Tuning a small helical binder against a YceI family protein

The target is a YceI family protein from Croceimicrobium, possibly just one domain of it: MKKLFLFLLVLGQISLKAQNVDLEKSKVNFEISNLGFNTVEGSFSGLDGKLYLNMDAVHKSILKVCLEVNSIETGIAKRDEHLKSEDFFWLDKHPQICFNGDKFKYLGDHHWQVSGYLNIRGISKYITVALTYKDDILECEFMLNRFDYELGSDISTFTAGKEVEIKVHLEKKAA

The starting design is a minibinder of 69 residues: DEEMKEKYKKLAEKLIEIIDERIERGEVNLEDVIEILKDLIEIAGSDDSLAEKMYDLMERFDKFLKKNQ

Structure prediction before any mutation:
């Protein structure tokens, strides 16, 4: 049984070595309206994955990134715990949020359009986002409807807005 | 300054209790509760215990709003 255990460890390490997203320099920020007058700001970290945008061979491009739901921070510890519950992200069943790029289009001047599957709370939706990629830094901003992913379905839109603004910052590891 | 911070915290906790009691009785003026919540959010900004109590109140207020749609 030692050989099977070593085999699993090696596979895990190989997966980590193939990933080129810098976990420490990459972050997702989000904003949502609260009570009509307030804005709740939060973040996710633990971003890991593969970022390869090739403007000379667009079809060879790769964008596969996951973040850790457990990394959520909104400034109130009790809110963070509630967001990890079944009412929202459901950490115990869906510990990661992942995007898998499918279709890539280079628009010139460091601008890209990427379509792919965004999986939140086990629900996968095909989305298209505009992003910039320059000097190994990817930046993206888009809106999503939290109800599309069953995030807080019983929370009124007055208490927590329907639309969530997402800002993504990804950096590649230094070579 | 320590005495003043403690005084504000106790005032905020009392306001939370009053709002919570009004929610239980169904005696809520939405405009008044929103104005008090604005003040509580500002007071709770750097106090973790008060912030958590405020979050609990907001959840109960949301349930009240949905019940009285």
């Amino acid at each position: 049984m030692k050989k099977l255990f070593l085999f699993l460890l090696v596979l895990g390490q190989i997966s980590l070595k193939a990933q080129n997203v810098d976990l420490e320099k990459s972050k997702v920020n989000f904003e949502i309206s609260n009570l009509g007058f307030n804005t709740v700001e939060g973040s996710f970290s633990g971003l890991d994955g593969k970022l390869y945008l090739n403007m000379d061979a667009v079809h060879k491009s790769i964008l596969k990134v996951c973040l850790e739901v457990n990394s959520i921070e909104t400034g109130i510890a009790k809110r963070d715990e509630h967001l990890k519950s079944e009412d929202f992200f459901w950490l115990d069943k869906h510990p990661q949020i992942c995007f898998n790029g499918d279709k890539f289009k280079y628009l010139g001047d460091h601008h890209w359009q990427v379509s792919g599957y965004l999986n939140i709370r086990g629900i996968s939706k095909y989305i298209t986002v505009a992003l910039t990629y320059k000097d190994d830094i990817l930046e993206c901003e888009f809106m999503l409807n939290r109800f599309d992913y069953e995030l807080g379905s019983d929370i009124s839109t007055f208490t927590a807005g329907k639309e969530v603004e997402i800002k993504v910052h990804l950096e590649k590891k230094a070579a | 300054d320590e005495e003043m911070k403690e005084k504000y915290k106790k005032l905020a906790e009392k306001l939370i209790e009053i709002i919570d009691e009004r929610i239980e009785r169904g005696e809520v003026n939405l405009e008044d509760v929103i104005e008090i919540l604005k003040d509580l959010i500002e007071i709770a900004g750097s106090d973790d215990s008060l912030a958590e109590k405020m979050y609990d109140l907001m959840e109960r207020f949301d349930k009240f709003l949905k019940k009285n749609q």

The site on the target has a helical part that includes A77, K78, R79 and H82, a strand part with N34, F37 and N38, and loops contributing L35, I76, D154, I155, S156, F158 and T159. The binder starts with its second helix against target L35, F37, N38 and F158, while its third helix runs from target I76 past K78 and H82 to the loop around S156. All structures and binding effects here come from prediction, not from laboratory tests.

Each trial makes one or more swaps in the binder and is compared with the running best, which at first is the starting design.

Trial 1 is D56L, in the third helix, where the aspartate lies against target K78 and forms a salt bridge with it. The variant shows reduced predicted binding. It has no reliable modelled pose, so its contacts are unknown. Leucine cannot pair with a positive charge, which makes the missing salt bridge the likely cause.

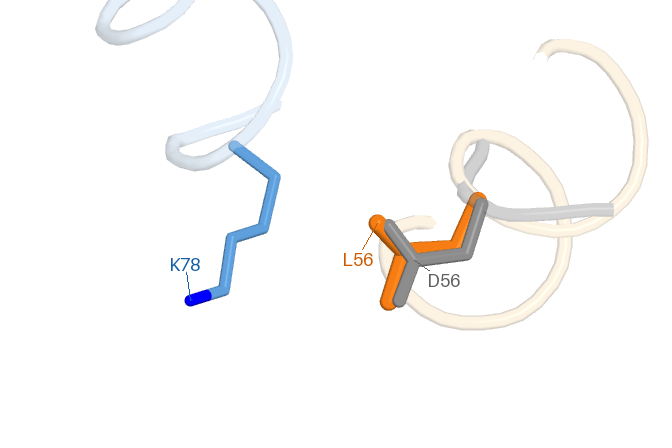
D56L beside target K78, with the old side chain in gray, the new one in orange and the target in blue. Throughout, dashed lines are the polar contacts of just the one model drawn; the text follows the consensus of the predictions, so the two can differ.

Trial 2 is E52Q, a helical turn earlier, where the glutamate also rests against target K78. With the running best as the baseline, the swap lowers predicted affinity. Again the binder cannot be placed with confidence. Glutamine keeps the shape of glutamate but drops its charge, so a side chain of this length may need that charge to sit well beside the lysine.

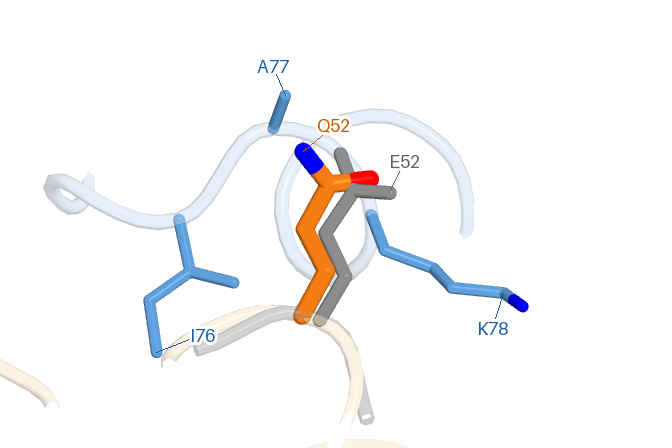
E52Q with target I76, A77 and K78.

Trial 3 is A51M/D62H. Binder A51 touches target I76. Binder D62 lies against target I155 and T159, and hydrogen bonds to the S156 backbone and to the S156 and T159 side chains. The pair is expected to weaken the complex, and no dependable pose emerges. Histidine would struggle to reproduce the bonds of a compact carboxylate, though the methionine could share the blame.

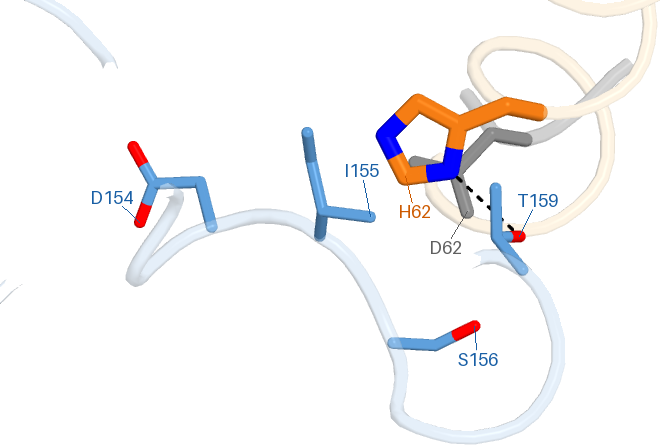
D62H with target D154, I155, S156 and T159.

Trial 4 is L65Y/K67A, near the end of the third helix. Binder L65 leans on target F158, while K67 has no lasting contact with the target. This is a predicted affinity-enhancing change, and it becomes the running best. Y65 keeps F158 and also reaches target S156, which binder K66 now touches too. An aromatic ring with a polar tip plausibly suits a spot between a phenylalanine and a serine. A67 still makes no steady contact, but alanine favors helices and may help indirectly.

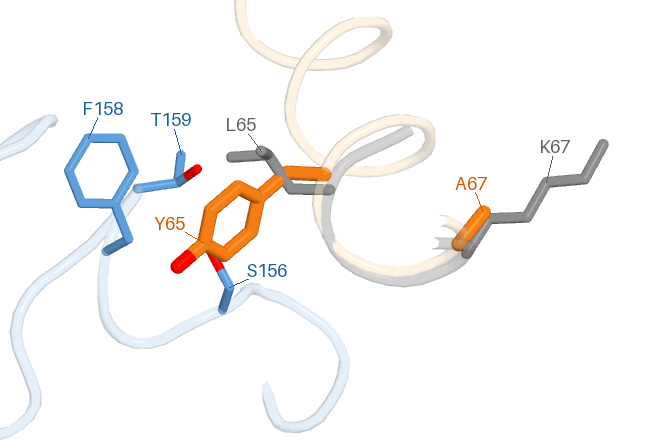
L65Y/K67A with target S156, F158 and T159.

Trial 5 is A51L/E52L, replacing the alanine on target I76 and the glutamate on target K78. Honestly, the mutant looks like a step backward in the prediction. Each leucine touches the same target residue as its predecessor, so the contacts alone do not explain the loss. One possibility is that position 52 now offers the lysine neither a charge nor a hydrogen-bonding side chain.

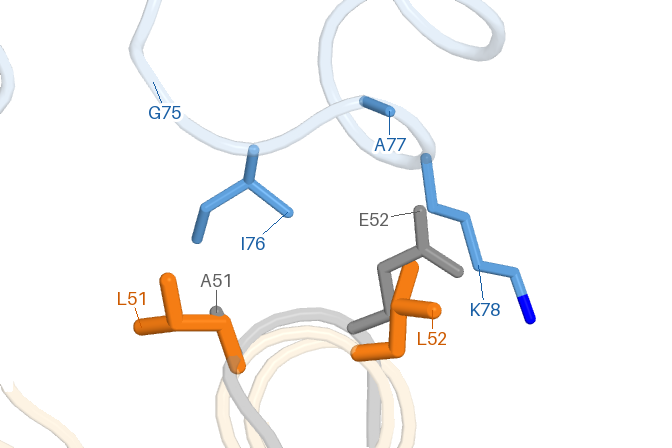
A51L/E52L with target G75, I76, A77 and K78.

Trial 6 is A51W/D62K, again changing the alanine beside target I76 and the aspartate bonded to target S156 and T159. For predicted binding, the pair is strongly detrimental, and the pose is too uncertain to read. Lysine reverses the charge and cannot accept the aspartate's hydrogen bonds, while tryptophan adds considerable bulk. Either could matter, but both variants lacking D62 have now fared poorly.

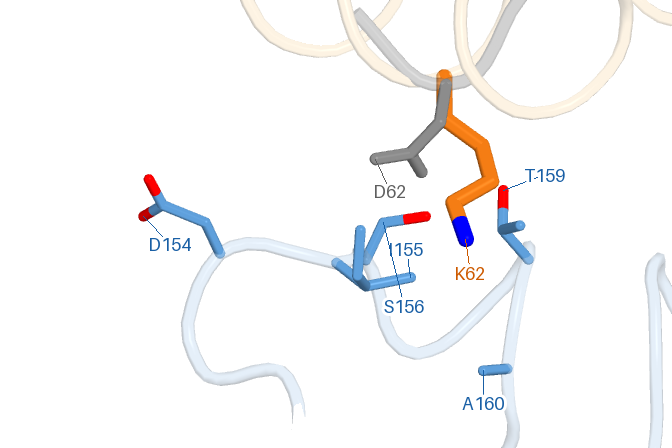
D62K, with the variant laid onto the earlier design's pose, beside target D154, I155, S156, T159 and A160.

Trial 7 is E52N/M58I. Binder E52 sits against target K78, and M58 against target L35. The variant shows improved predicted binding and takes over as the running best. N52 stays on K78 and adds a hydrogen bond to its backbone, while I58 keeps the nonpolar contact with L35. Asparagine is as uncharged as the glutamine of trial 2, so charge cannot be the whole story at position 52. Its shorter reach may put the amide just where the backbone can use it, although the isoleucine could account for some or all of the gain.

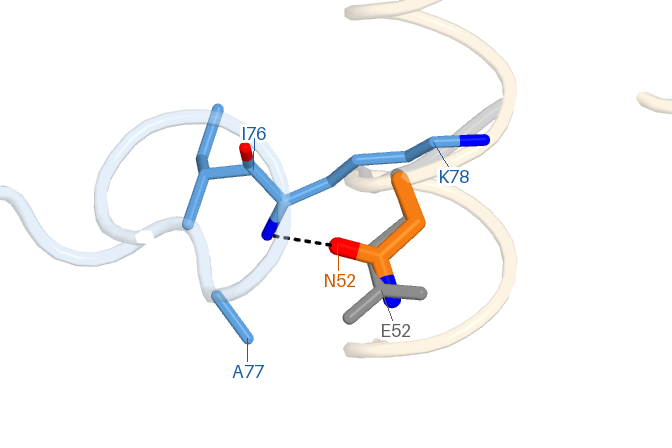
E52N with target I76, A77 and K78.

Trial 8 is Y55D/F61N, both in the third helix. In the running best, Y55 lies across target K78, R79 and H82 and hydrogen bonds to the histidine, while F61 nestles against target L35 and F158. Against that baseline, the swaps sharply lower predicted affinity, leaving no trustworthy pose. Small polar side chains probably cannot cover the surface that the rings did, even with an aspartate near positive residues. How the loss divides between them is unknown.

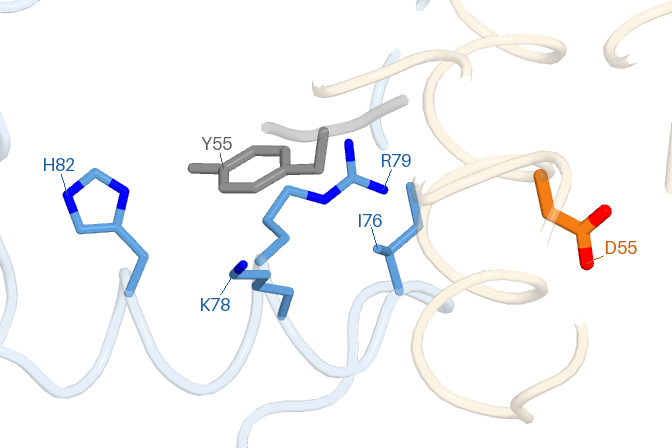
Y55D, with the variant laid onto the earlier design's pose, beside target I76, K78, R79 and H82.

Trial 9 is I34L/I41P, in the second helix. Binder I34 touches target F37 and F158, and I41 touches target F37 and N38. These swaps are expected to weaken the complex. L34 retains only F158, and P41 has no steady hold on the target. Proline also tends to disrupt helices, making it the more natural suspect, though the trial does not separate the two.

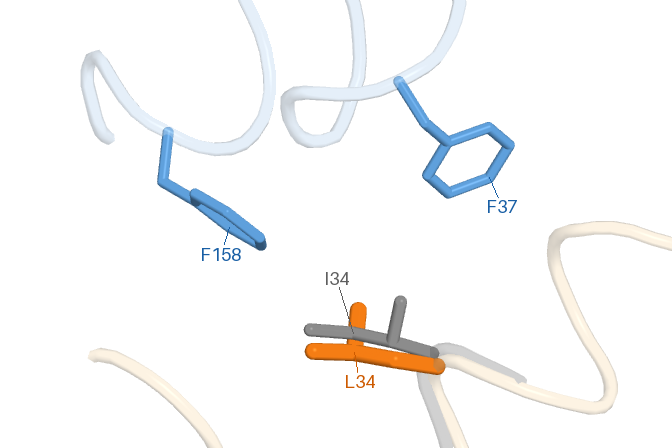
I34L with target F37 and F158.

Trial 10 is E59M, replacing a third-helix glutamate that hydrogen bonds to target H82. The model treats this as an affinity-enhancing change, and it is carried forward. M59 gives up the hydrogen bond and only grazes target H82, I155 and T159, so the contacts offer little explanation. Perhaps the bond did not repay the cost of partly burying a charge, and a nonpolar side chain is more comfortable here.

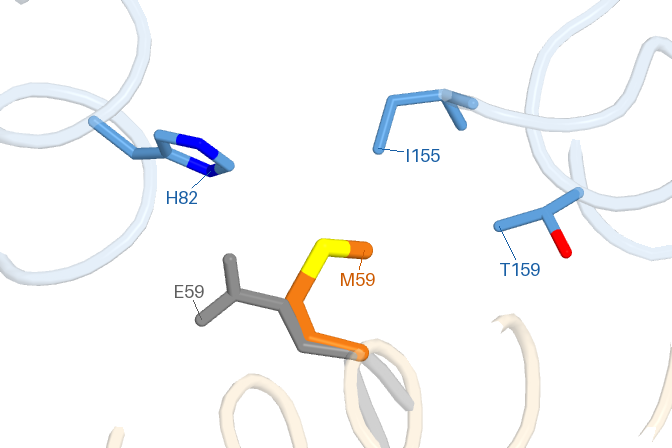
E59M with target H82, I155 and T159.

Trial 11 is M54Y/M59L. Binder M54 just brushes target I76, and M59 has its light contacts with target H82, I155 and T159. In the prediction, this mutant looks like an improvement, and both swaps join the running best. L59 settles against H82, Y54 lightly touches target L35 and F37, and binder L37 gains a contact with target F37. A firmer nonpolar fit against the histidine ring is a plausible reason, but the tyrosine may contribute as well.

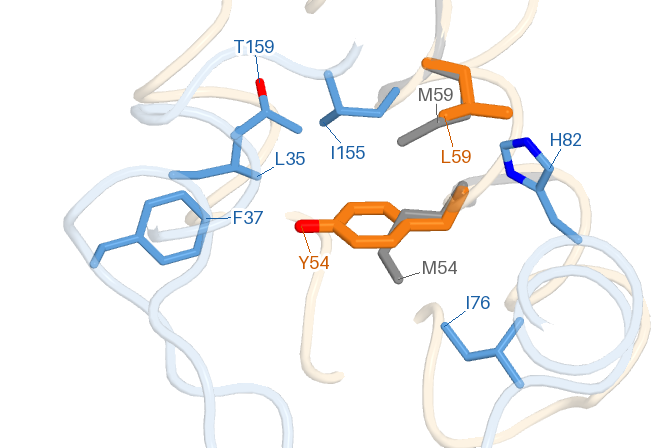
M54Y/M59L with target L35, F37, I76, H82, I155 and T159.

Trial 12 is E17K/A51K. Binder E17, in the first helix, has no regular contact with the target, and A51 touches target I76. For predicted binding, the pair is about neutral, so the running best stays. K17 likewise makes no steady contact. K51 keeps I76 and hydrogen bonds to the backbone of target G75, but binder I41 loses target N38, which may offset that gain. Position 51 can apparently hold a long, flexible side chain, so size alone there is an unlikely explanation for the earlier losses.

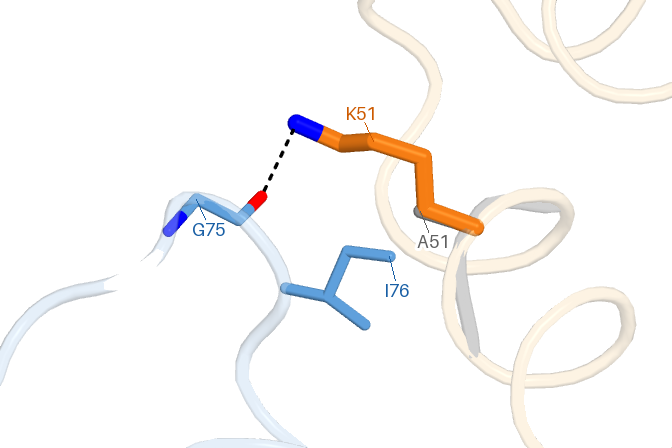
A51K with target G75 and I76.

Trial 13 is N52I/Y55I. Binder N52 bonds to the backbone of target K78, and Y55 spans target K78, R79 and H82, with a hydrogen bond to H82. The variant shows greatly reduced predicted binding. I52 still touches K78, and I55 meets target I76, K78 and R79, but both hydrogen bonds are gone, as is position 55's contact with H82. Binder L37, A51 and D56 also stop packing against target F37, I76 and K78, respectively. This patch seems to need well-placed polar groups as well as nonpolar surface, and both variants lacking Y55 have suffered large losses.

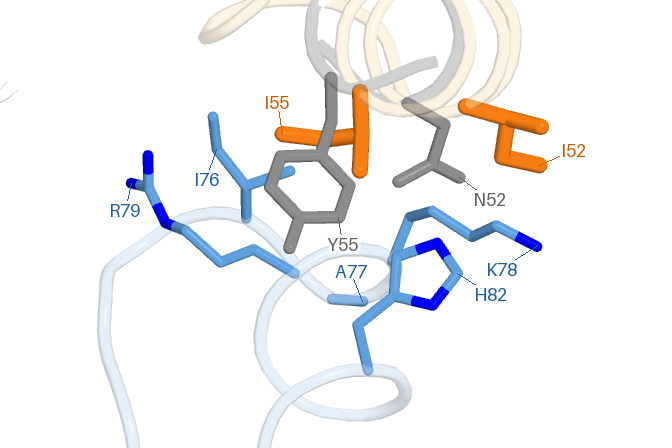
N52I/Y55I with target I76, A77, K78, R79 and H82.

Trial 14 is I41A/Y54M. Binder I41 rests on target N38, and Y54, which reverts to its original methionine, skims target L35 and F37. Relative to the running best, the pair lowers predicted affinity. Neither new side chain keeps a steady contact. Alanine is probably too short to reach N38, consistent with the contact lost to proline at this position, but removing the tyrosine may also be costly.

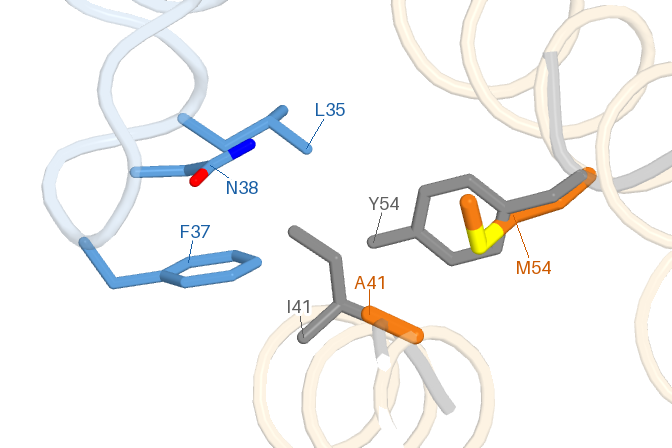
I41A/Y54M with target L35, F37 and N38.

Trial 15 is I34L/K66R. Binder I34 sits on target F37 and F158. Binder K66 touches target S156 and holds target D154 through a salt bridge and a backbone hydrogen bond. The swaps are expected to leave the complex about as strong as before, and are not kept. L34 retains both phenylalanines and adds target L35. R66 keeps the backbone bond and touches D154 and S156, without the salt bridge. Both swaps may be harmless, or their effects may cancel. Leucine being tolerated here points further toward the proline in trial 9.

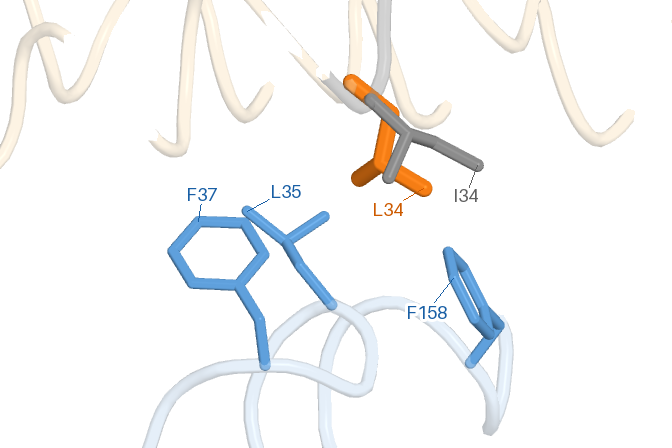
I34L with target L35, F37 and F158.

Trial 16 is L37Y, in the second helix, where the leucine fits against target L35 and F37. This is a predicted affinity-reducing change. Y37 touches the same residues and binder L30 picks up target F158, but binder I34 loses target F37 and binder F61 loses target L35. The larger ring likely crowds its neighbors out of their places in this nonpolar cluster.

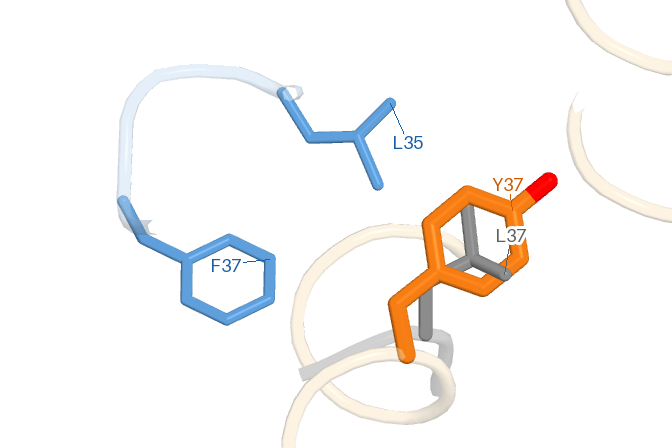
L37Y with target L35 and F37.

The best design overall is the one from trial 11, which carries E52N/M54Y/M58I/E59L/L65Y/K67A relative to the start. It has a confidently modelled interface and far better predicted binding than the starting design.

Its sequence is: DEEMKEKYKKLAEKLIEIIDERIERGEVNLEDVIEILKDLIEIAGSDDSLANKYYDLILRFDKFYKANQ

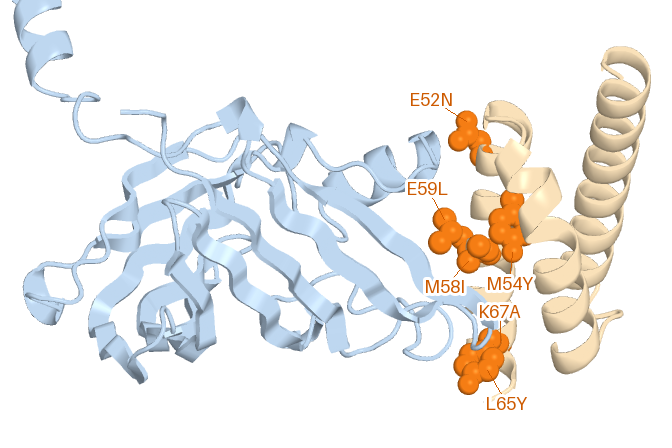
The whole final complex, with the target in pale blue, the binder in pale orange and the side chains that differ from the start as orange spheres.

So what does this target want? Around target L35, F37, N38 and F158, the predictions favor closely fitted nonpolar side chains: isoleucine or leucine at binder position 34, leucine at 37, isoleucine at 41 and 58, and phenylalanine at 61. The best design also has K38 against target F37 and Y54 lightly touching this patch.

Along the target's helix, they favor a mixture. Binder D56 supplies a negative charge for target K78, N52 offers a short amide to its backbone, and Y55 provides a broad ring with a hydrogen bond to target H82. Position 59 does better nonpolar than as glutamate, with leucine in the best design, and alanine is enough at 51. At the target loop from D154 to T159, the favored set is binder D62 for its hydrogen bonds, Y65 against S156 and F158, and lysine or arginine at 66 facing D154.

The predictions argue against leucine at 56, glutamine at 52 and tyrosine at 37, each tested alone. With less certainty, because the swaps came in pairs, they also discourage replacing Y55, F61 or D62, making 52 nonpolar, and putting proline or alanine at 41.